The target is a phage integrase N-terminal domain-containing protein from the Burkholderia cepacia complex, and the sequence used may be just one domain of it. Its site is mostly helical, mixing nonpolar and charged side chains, with loops alongside.

Target sequence: MSHKSLTADLCRAARGARGKQANSTSKGREKSLARFARFLWDRGFQVHTTGQLKEKHLFAWSGDMLARGRSKRTVINNMTHIRTALEGIGRRPFADKMSNAALGLSGASRAGTKRPMM

The starting binder is an 87-residue minibinder: MSDLEILKEAYEEAEEAFEVDRKNRGEARERFEKVLEAAKKLPGDDTATAFVNRLIYAFNSDDPNFKKFALEDFKRFIERLEKKEKS

This is the structural model for those sequences.
Amino acid sequence: MSHKSLTADLCRAARGARGKQANSTSKGREKSLARFARFLWDRGFQVHTTGQLKEKHLFAWSGDMLARGRSKRTVINNMTHIRTALEGIGRRPFADKMSNAALGLSGASRAGTKRPMM
Amino acid sequence: MSDLEILKEAYEEAEEAFEVDRKNRGEARERFEKVLEAAKKLPGDDTATAFVNRLIYAFNSDDPNFKKFALEDFKRFIERLEKKEKS
Repeated sequence: MSHKSLTADLCRAARGARGKQANSTSKGREKSLARFARFLWDRGFQVHTTGQLKEKHLFAWSGDMLARGRSKRTVINNMTHIRTALEGIGRRPFADKMSNAALGLSGASRAGTKRPMM
Repeated sequence: MSDLEILKEAYEEAEEAFEVDRKNRGEARERFEKVLEAAKKLPGDDTATAFVNRLIYAFNSDDPNFKKFALEDFKRFIERLEKKEKS
């Protein structure tokens, strides 16, 4: 079961990251990463380690969650866990490249539907 | 024009833009501008905007997988909205 190898590697990488001040529970992060790993293997991507992640893997996962009806907020939270794992193995430039904006997840909403209290 | 009709138009224009992009980048850009125009008619709902932004990313990518993923996921979103409207 090759997706479990990637799951373990992602979880280990994420635990190694510093700066957990906006903590999510370890259990929630691990479930999120496991779903990502299973998704990649179900789609036929041959990814065994966090270091093998490419743009297409993150793009495919974020889109699948959106298409299944997950909220934008939930998708953002899931993608944050992946970036944490990438940072944990020294791939911060790649994590920064795959920002929420790059994945279509941020800043695009028309803030004009939000009004100050009047 | 309903939000669903706007999304379907954007999908069709994006699909055509991606198809012609193999031969004529200029024509593809013209068609893709219609995707952007359609997107401006949508409310500030984050989900629909996210799918349009993903089409933009795919249009500017060298990796054909991004075009495929962006179209497939957008179509699945539209189909889910269609089912809701029939309920």

Its third and fourth helices meet a target surface formed by Phe59, Ala60, Gly63, Leu66 and Ala67. All structures and binding outcomes here are computed, not measured. Each round alters the incumbent, the best design so far, and is compared with it.

Round 1 tests R76N, and the mutant is predicted to bind far less avidly than the incumbent. In helix 4, binder Arg76 forms a salt bridge with target Asp64 and touches Ala67, although it lies near the target's similarly charged Arg43 and Arg68. The short, neutral asparagine makes no lasting contact, and the pose moves. Arginine's reach and salt bridge seem to outweigh any repulsion.

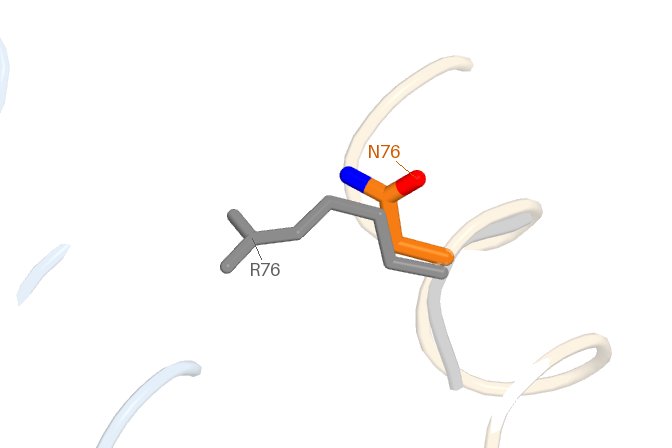
R76N, with no target residue near enough to draw; close-ups show the old side chain in gray, the new in orange and target residues in blue. Here and below, any dashes link polar atoms that lie close in one sampled model; the description keeps to bonds found in a majority of the models.

Round 2 brings R54Q, and the binder is now expected to bind more readily. In helix 3, Arg54 hydrogen-bonds to target Ser62 and the backbone of Phe59, whereas glutamine simply rests against Phe59. The binder resettles, its Asn53 bonding to the backbone of target Ala101 and Ala102 and its Asp63 pairing with target Lys56. A smaller, neutral side chain may sit more comfortably on this largely nonpolar patch. R54Q is carried forward.

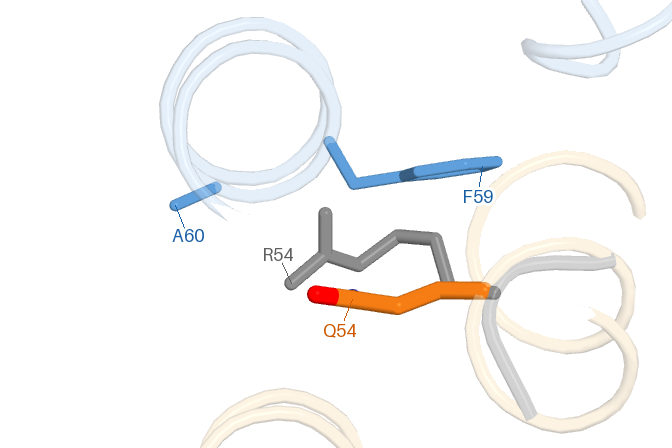
R54Q beside target Phe59 and Ala60.

In round 3, D46E greatly weakens the predicted association relative to the incumbent. Binder Asp46, in helix 3, has no persistent partner in the current pose, and the longer glutamate only grazes target Lys72 as the pose shifts. The charge is unchanged, and these contacts do not explain so large a loss.

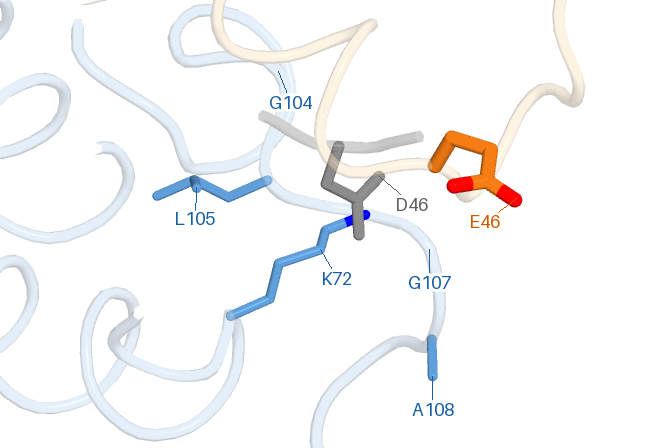
D46E near target Lys72, Gly104 and Leu105.

Round 4's A50L mutant should bind far less avidly. Binder Ala50, in helix 3, lightly brushes target Phe59, Leu66, Leu103 and Gly104. With leucine, the complex cannot be modelled reliably. Crowding is a plausible cause, since light contacts on several sides need not mean there is room to fill.

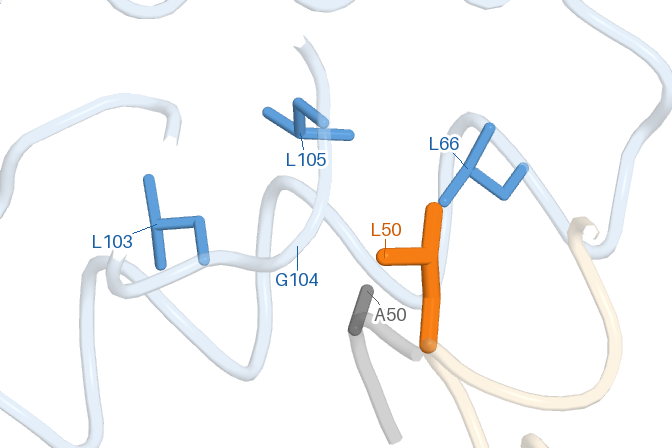
A50L among target Leu66, Leu103, Gly104 and Leu105.

With N53R+F69Y in round 5, the binder is predicted to bind less readily. In helix 3, arginine keeps Asn53's hydrogen bond to the backbone of target Ala102 and leans on Gly104, but loses the bond to Ala101. In helix 4, the binder's ring at position 69 trades target Phe45 for Arg43. Either substitution could be responsible.

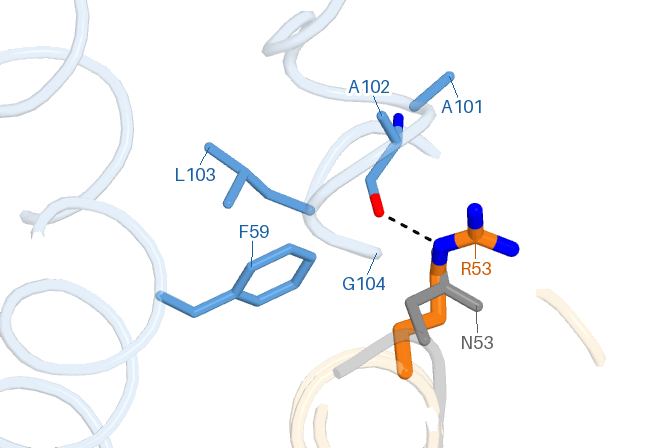
N53R near target Ala101, Ala102 and Gly104.

In round 6, D73N sharply weakens the modelled association. In the incumbent, Asp73 of helix 4 forms a salt bridge with target Arg43. Asparagine is similar in size but uncharged, and touches target Ala67 instead. The pose shifts, and binder Asn53 loses its bond to target Ala101. So conservative a change suggests that the negative charge itself matters.

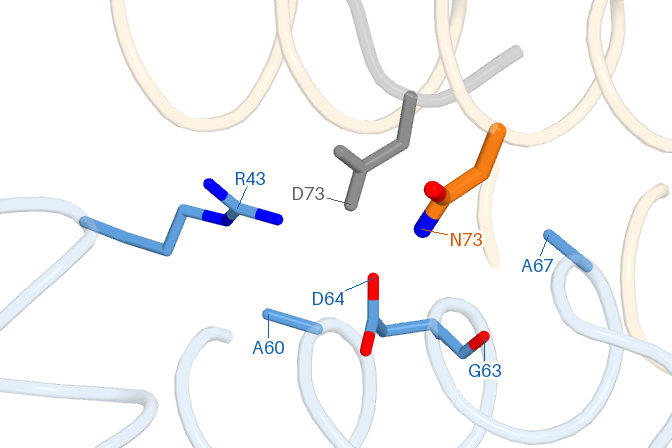
D73N with target Arg43, Asp64 and Ala67.

The P43L+D73Y mutant of round 7 should bind far less avidly than the incumbent. Binder Pro43 lies in a loop with no regular target partner, while tyrosine at 73 removes the charge that pairs with target Arg43. No trustworthy pose emerges. The missing charge may contribute, but its effect cannot be separated from that of the added bulk or the altered loop.

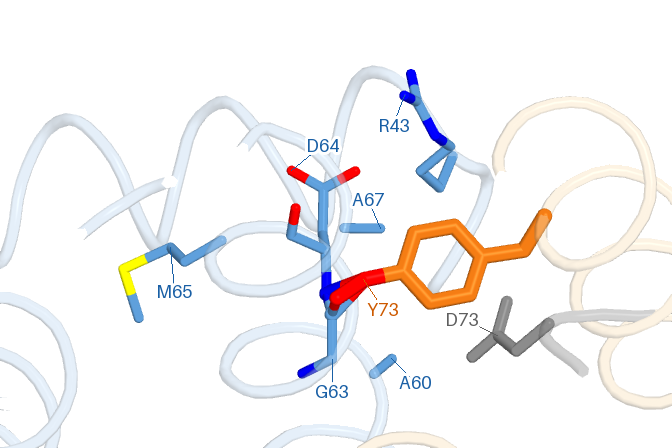
D73Y near target Arg43, Gly63, Asp64 and Ala67.

Given Q54F+K84L in round 8, the binder is expected to bind much less readily. Phenylalanine at 54 extends the contact from target Phe59 to Ala60 and Gly63, while binder position 84, in helix 4, stays free of the target with either side chain. The pose moves, bringing binder Arg76 near the positive charge of target Arg68. Position 54 may prefer a modest side chain, although K84L could share the blame.

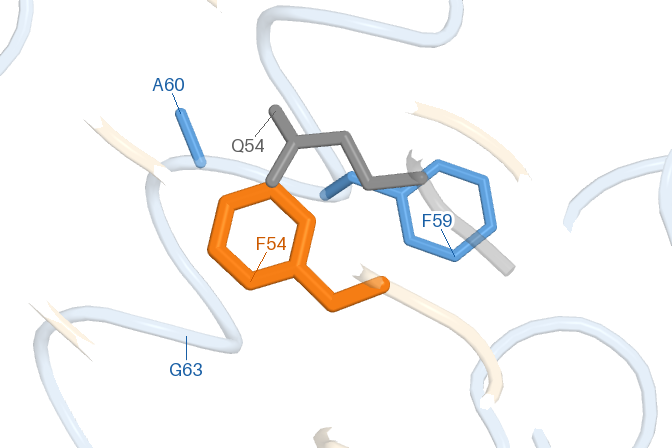
Q54F against target Phe59, Ala60 and Gly63.

In round 9, D73Q greatly weakens the predicted association. Glutamine only skims target Arg43, and binder Asn53 loses its hydrogen bonds to target Ala101 and Ala102. Like asparagine and tyrosine, glutamine cannot form a salt bridge, which supports the inference that this position needs its charge.

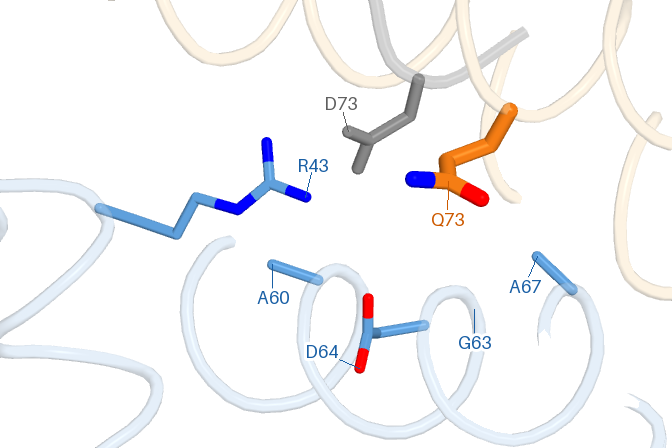
D73Q with target Arg43, Asp64 and Ala67.

Round 10's T47A+S61G mutant should bind far more avidly than the incumbent. Alanine keeps the contact that Thr47 of helix 3 makes with target Leu66, and binder loop position 61 has no steady partner before or after. As the pose shifts, binder Tyr57 hydrogen-bonds to target Glu55 and meets Met98, and binder Asn53 settles against target Gly104. The links from binder Asn53 to target Ala101 and from binder Asp63 to target Lys56 are lost.

A smaller side chain at 47 might ease the fit, and glycine might let the loop adjust, but neither substitution can be credited alone. Both join R54Q in the incumbent.

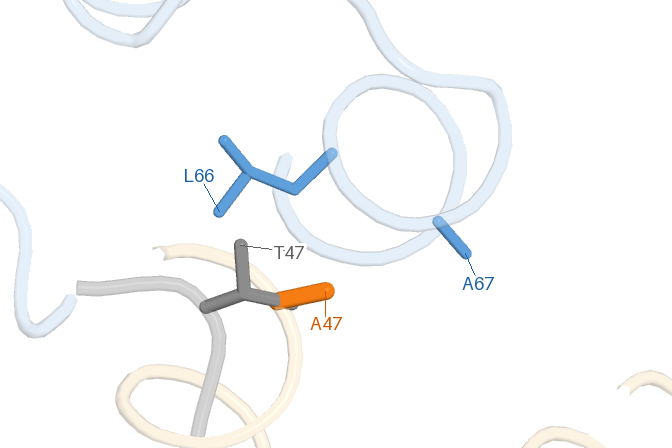
T47A beside target Leu66 and Ala67.

With A47I in round 11, the binder is predicted to bind less readily. Isoleucine still touches target Leu66, but the pose changes. Binder Ala50 gains a backbone hydrogen bond with target Gly104, while binder Tyr57 lets go of target Glu55 and Met98. Isoleucine is branched near the backbone, like the earlier threonine, so this spot may favor something smaller than either.

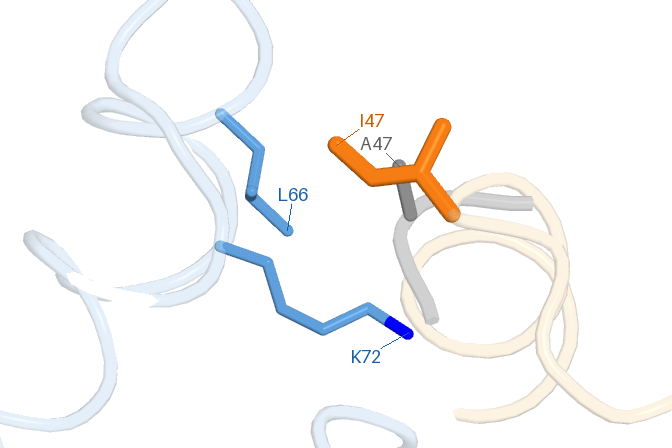
A47I near target Leu66 and Lys72.

In round 12, F77M markedly weakens the modelled association. Phe77 of helix 4 lies against target Ala67, a contact that methionine does not sustain. The binder moves toward target Met118, parting its Ala47 from target Leu66 and breaking its Tyr57 bond to target Glu55. A rigid ring probably covers the small alanine better than a flexible chain does.

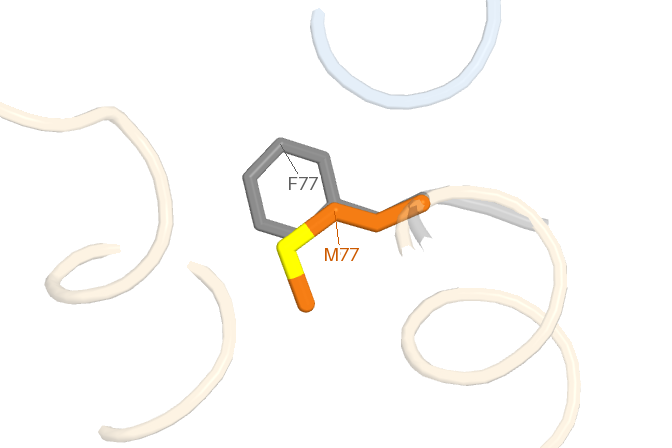
F77M, with no target residue close enough to be shown.

The D46I mutant of round 13 should bind less avidly. In the present incumbent, Asp46 touches target Lys72, and isoleucine reaches Leu105 and Ser106 as well. However, the binder shifts, and its Tyr57 again loses target Glu55 and Met98. Extra contact at this end of helix 3 appears to cost interactions farther along it.

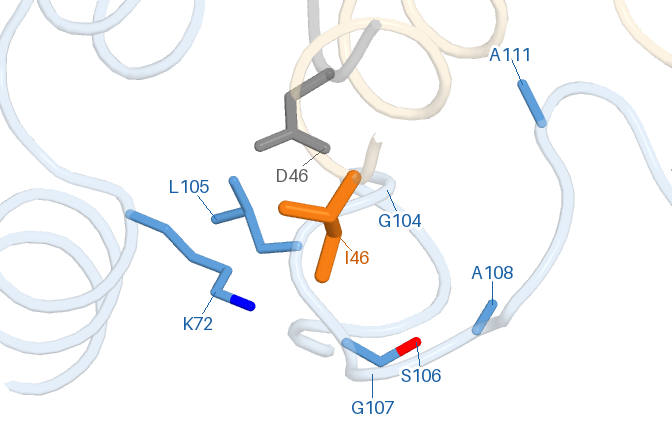
D46I near target Lys72, Leu105 and Ser106.

Carrying F51S in round 14, the binder is expected to bind far less readily. Phe51 of helix 3 covers target Gly63, and with serine the binder's placement becomes uncertain. Glycine has no side chain and leaves a hollow on a helix, which a broad ring can plausibly fill and a small polar group cannot.

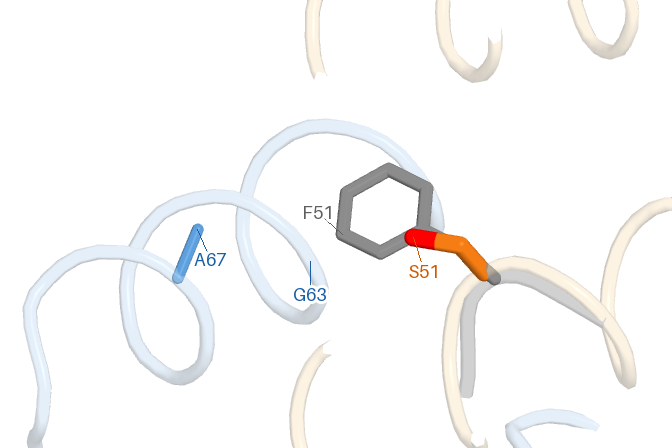
F51S opposite target Gly63 and Ala67.

In round 15, D46Y greatly weakens the predicted association. Tyrosine keeps the contact with target Lys72, hydrogen-bonds to its backbone and touches Leu105. Yet in the shifted pose, binder Ala47 leaves target Leu66, and binder Tyr57 leaves target Glu55 and Met98. Glutamate, isoleucine and tyrosine are all larger than aspartate and all move the binder, so size may be the shared problem.

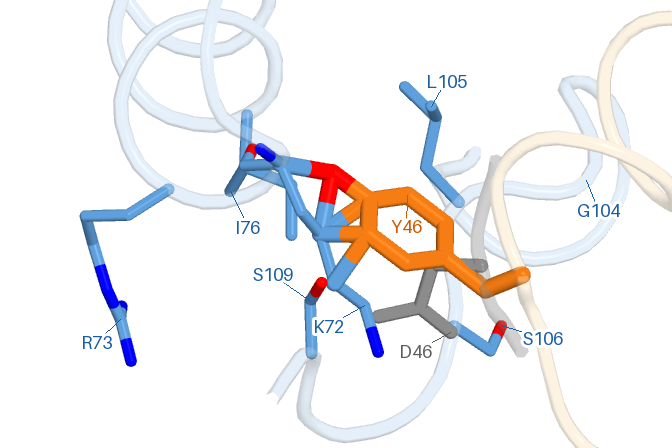
D46Y near target Lys72, Leu105 and Ser106.

Round 16's F69K mutant should bind far less avidly than the incumbent. Phe69 of helix 4 nestles against target Lys56, Phe59 and Ala60, and with lysine no dependable arrangement is found. Replacing a ring with a positive charge, near the target's own Lys56 and Arg43, probably both sacrifices packing and adds repulsion.

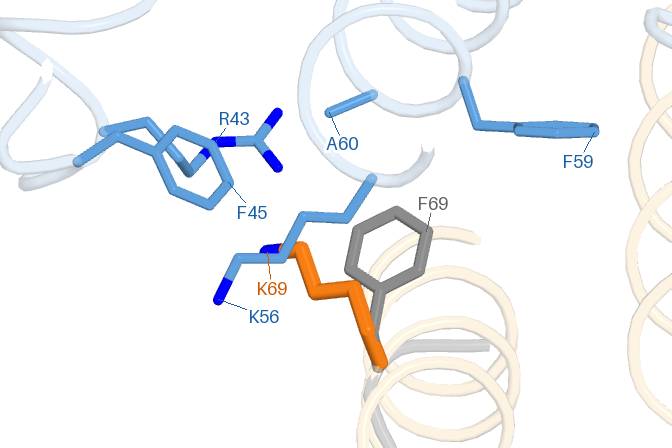
F69K near target Arg43, Lys56, Phe59 and Ala60.

The best design overall is that of round 10, which carries T47A+R54Q+S61G. It has a confidently modelled interface and is predicted to bind far better than the starting design.

Final sequence: MSDLEILKEAYEEAEEAFEVDRKNRGEARERFEKVLEAAKKLPGDDAATAFVNQLIYAFNGDDPNFKKFALEDFKRFIERLEKKEKS

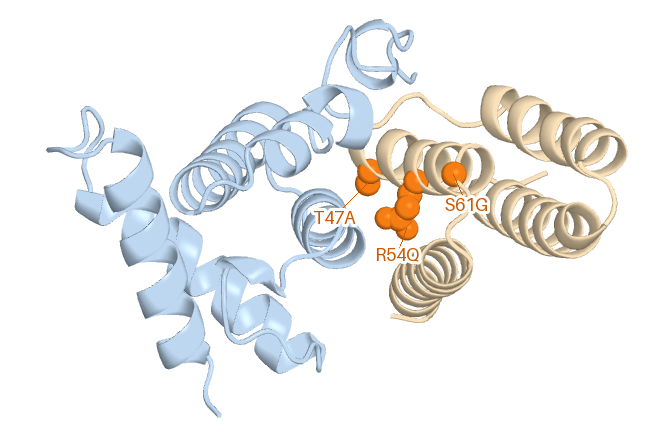
The whole final complex, with the target in pale blue, the binder in pale orange and the side chains that differ from the start as orange spheres.

For this target, the predictions favor aromatic rings over the central helical surface: binder Phe51 on target Gly63, binder Phe77 on target Ala67, and binder Phe69 on target Lys56, Phe59 and Ala60. Binder Phe66 and Tyr57 also meet target Phe59, though neither is varied. The tyrosine's hydrogen bond to target Glu55 disappears in several designs predicted to be weaker.

Around this core, the predictions favor aspartate at binder position 73 to pair with target Arg43, arginine over asparagine at 76, and neutral glutamine at 54. The best design also has binder Asn53 bonded to the backbone of target Ala102, and binder Arg80 paired with target Asp64. Small residues fare best at binder positions 46, 47 and 50, while glycine at 61 is supported only together with Ala47.

The changes to avoid are added bulk at that end of helix 3, loss of the charge at 73, and serine, lysine or methionine in place of the rings at 51, 69 and 77, respectively. In these models, a side chain that gains local contacts can still be a poor trade if the rest of the binder is displaced.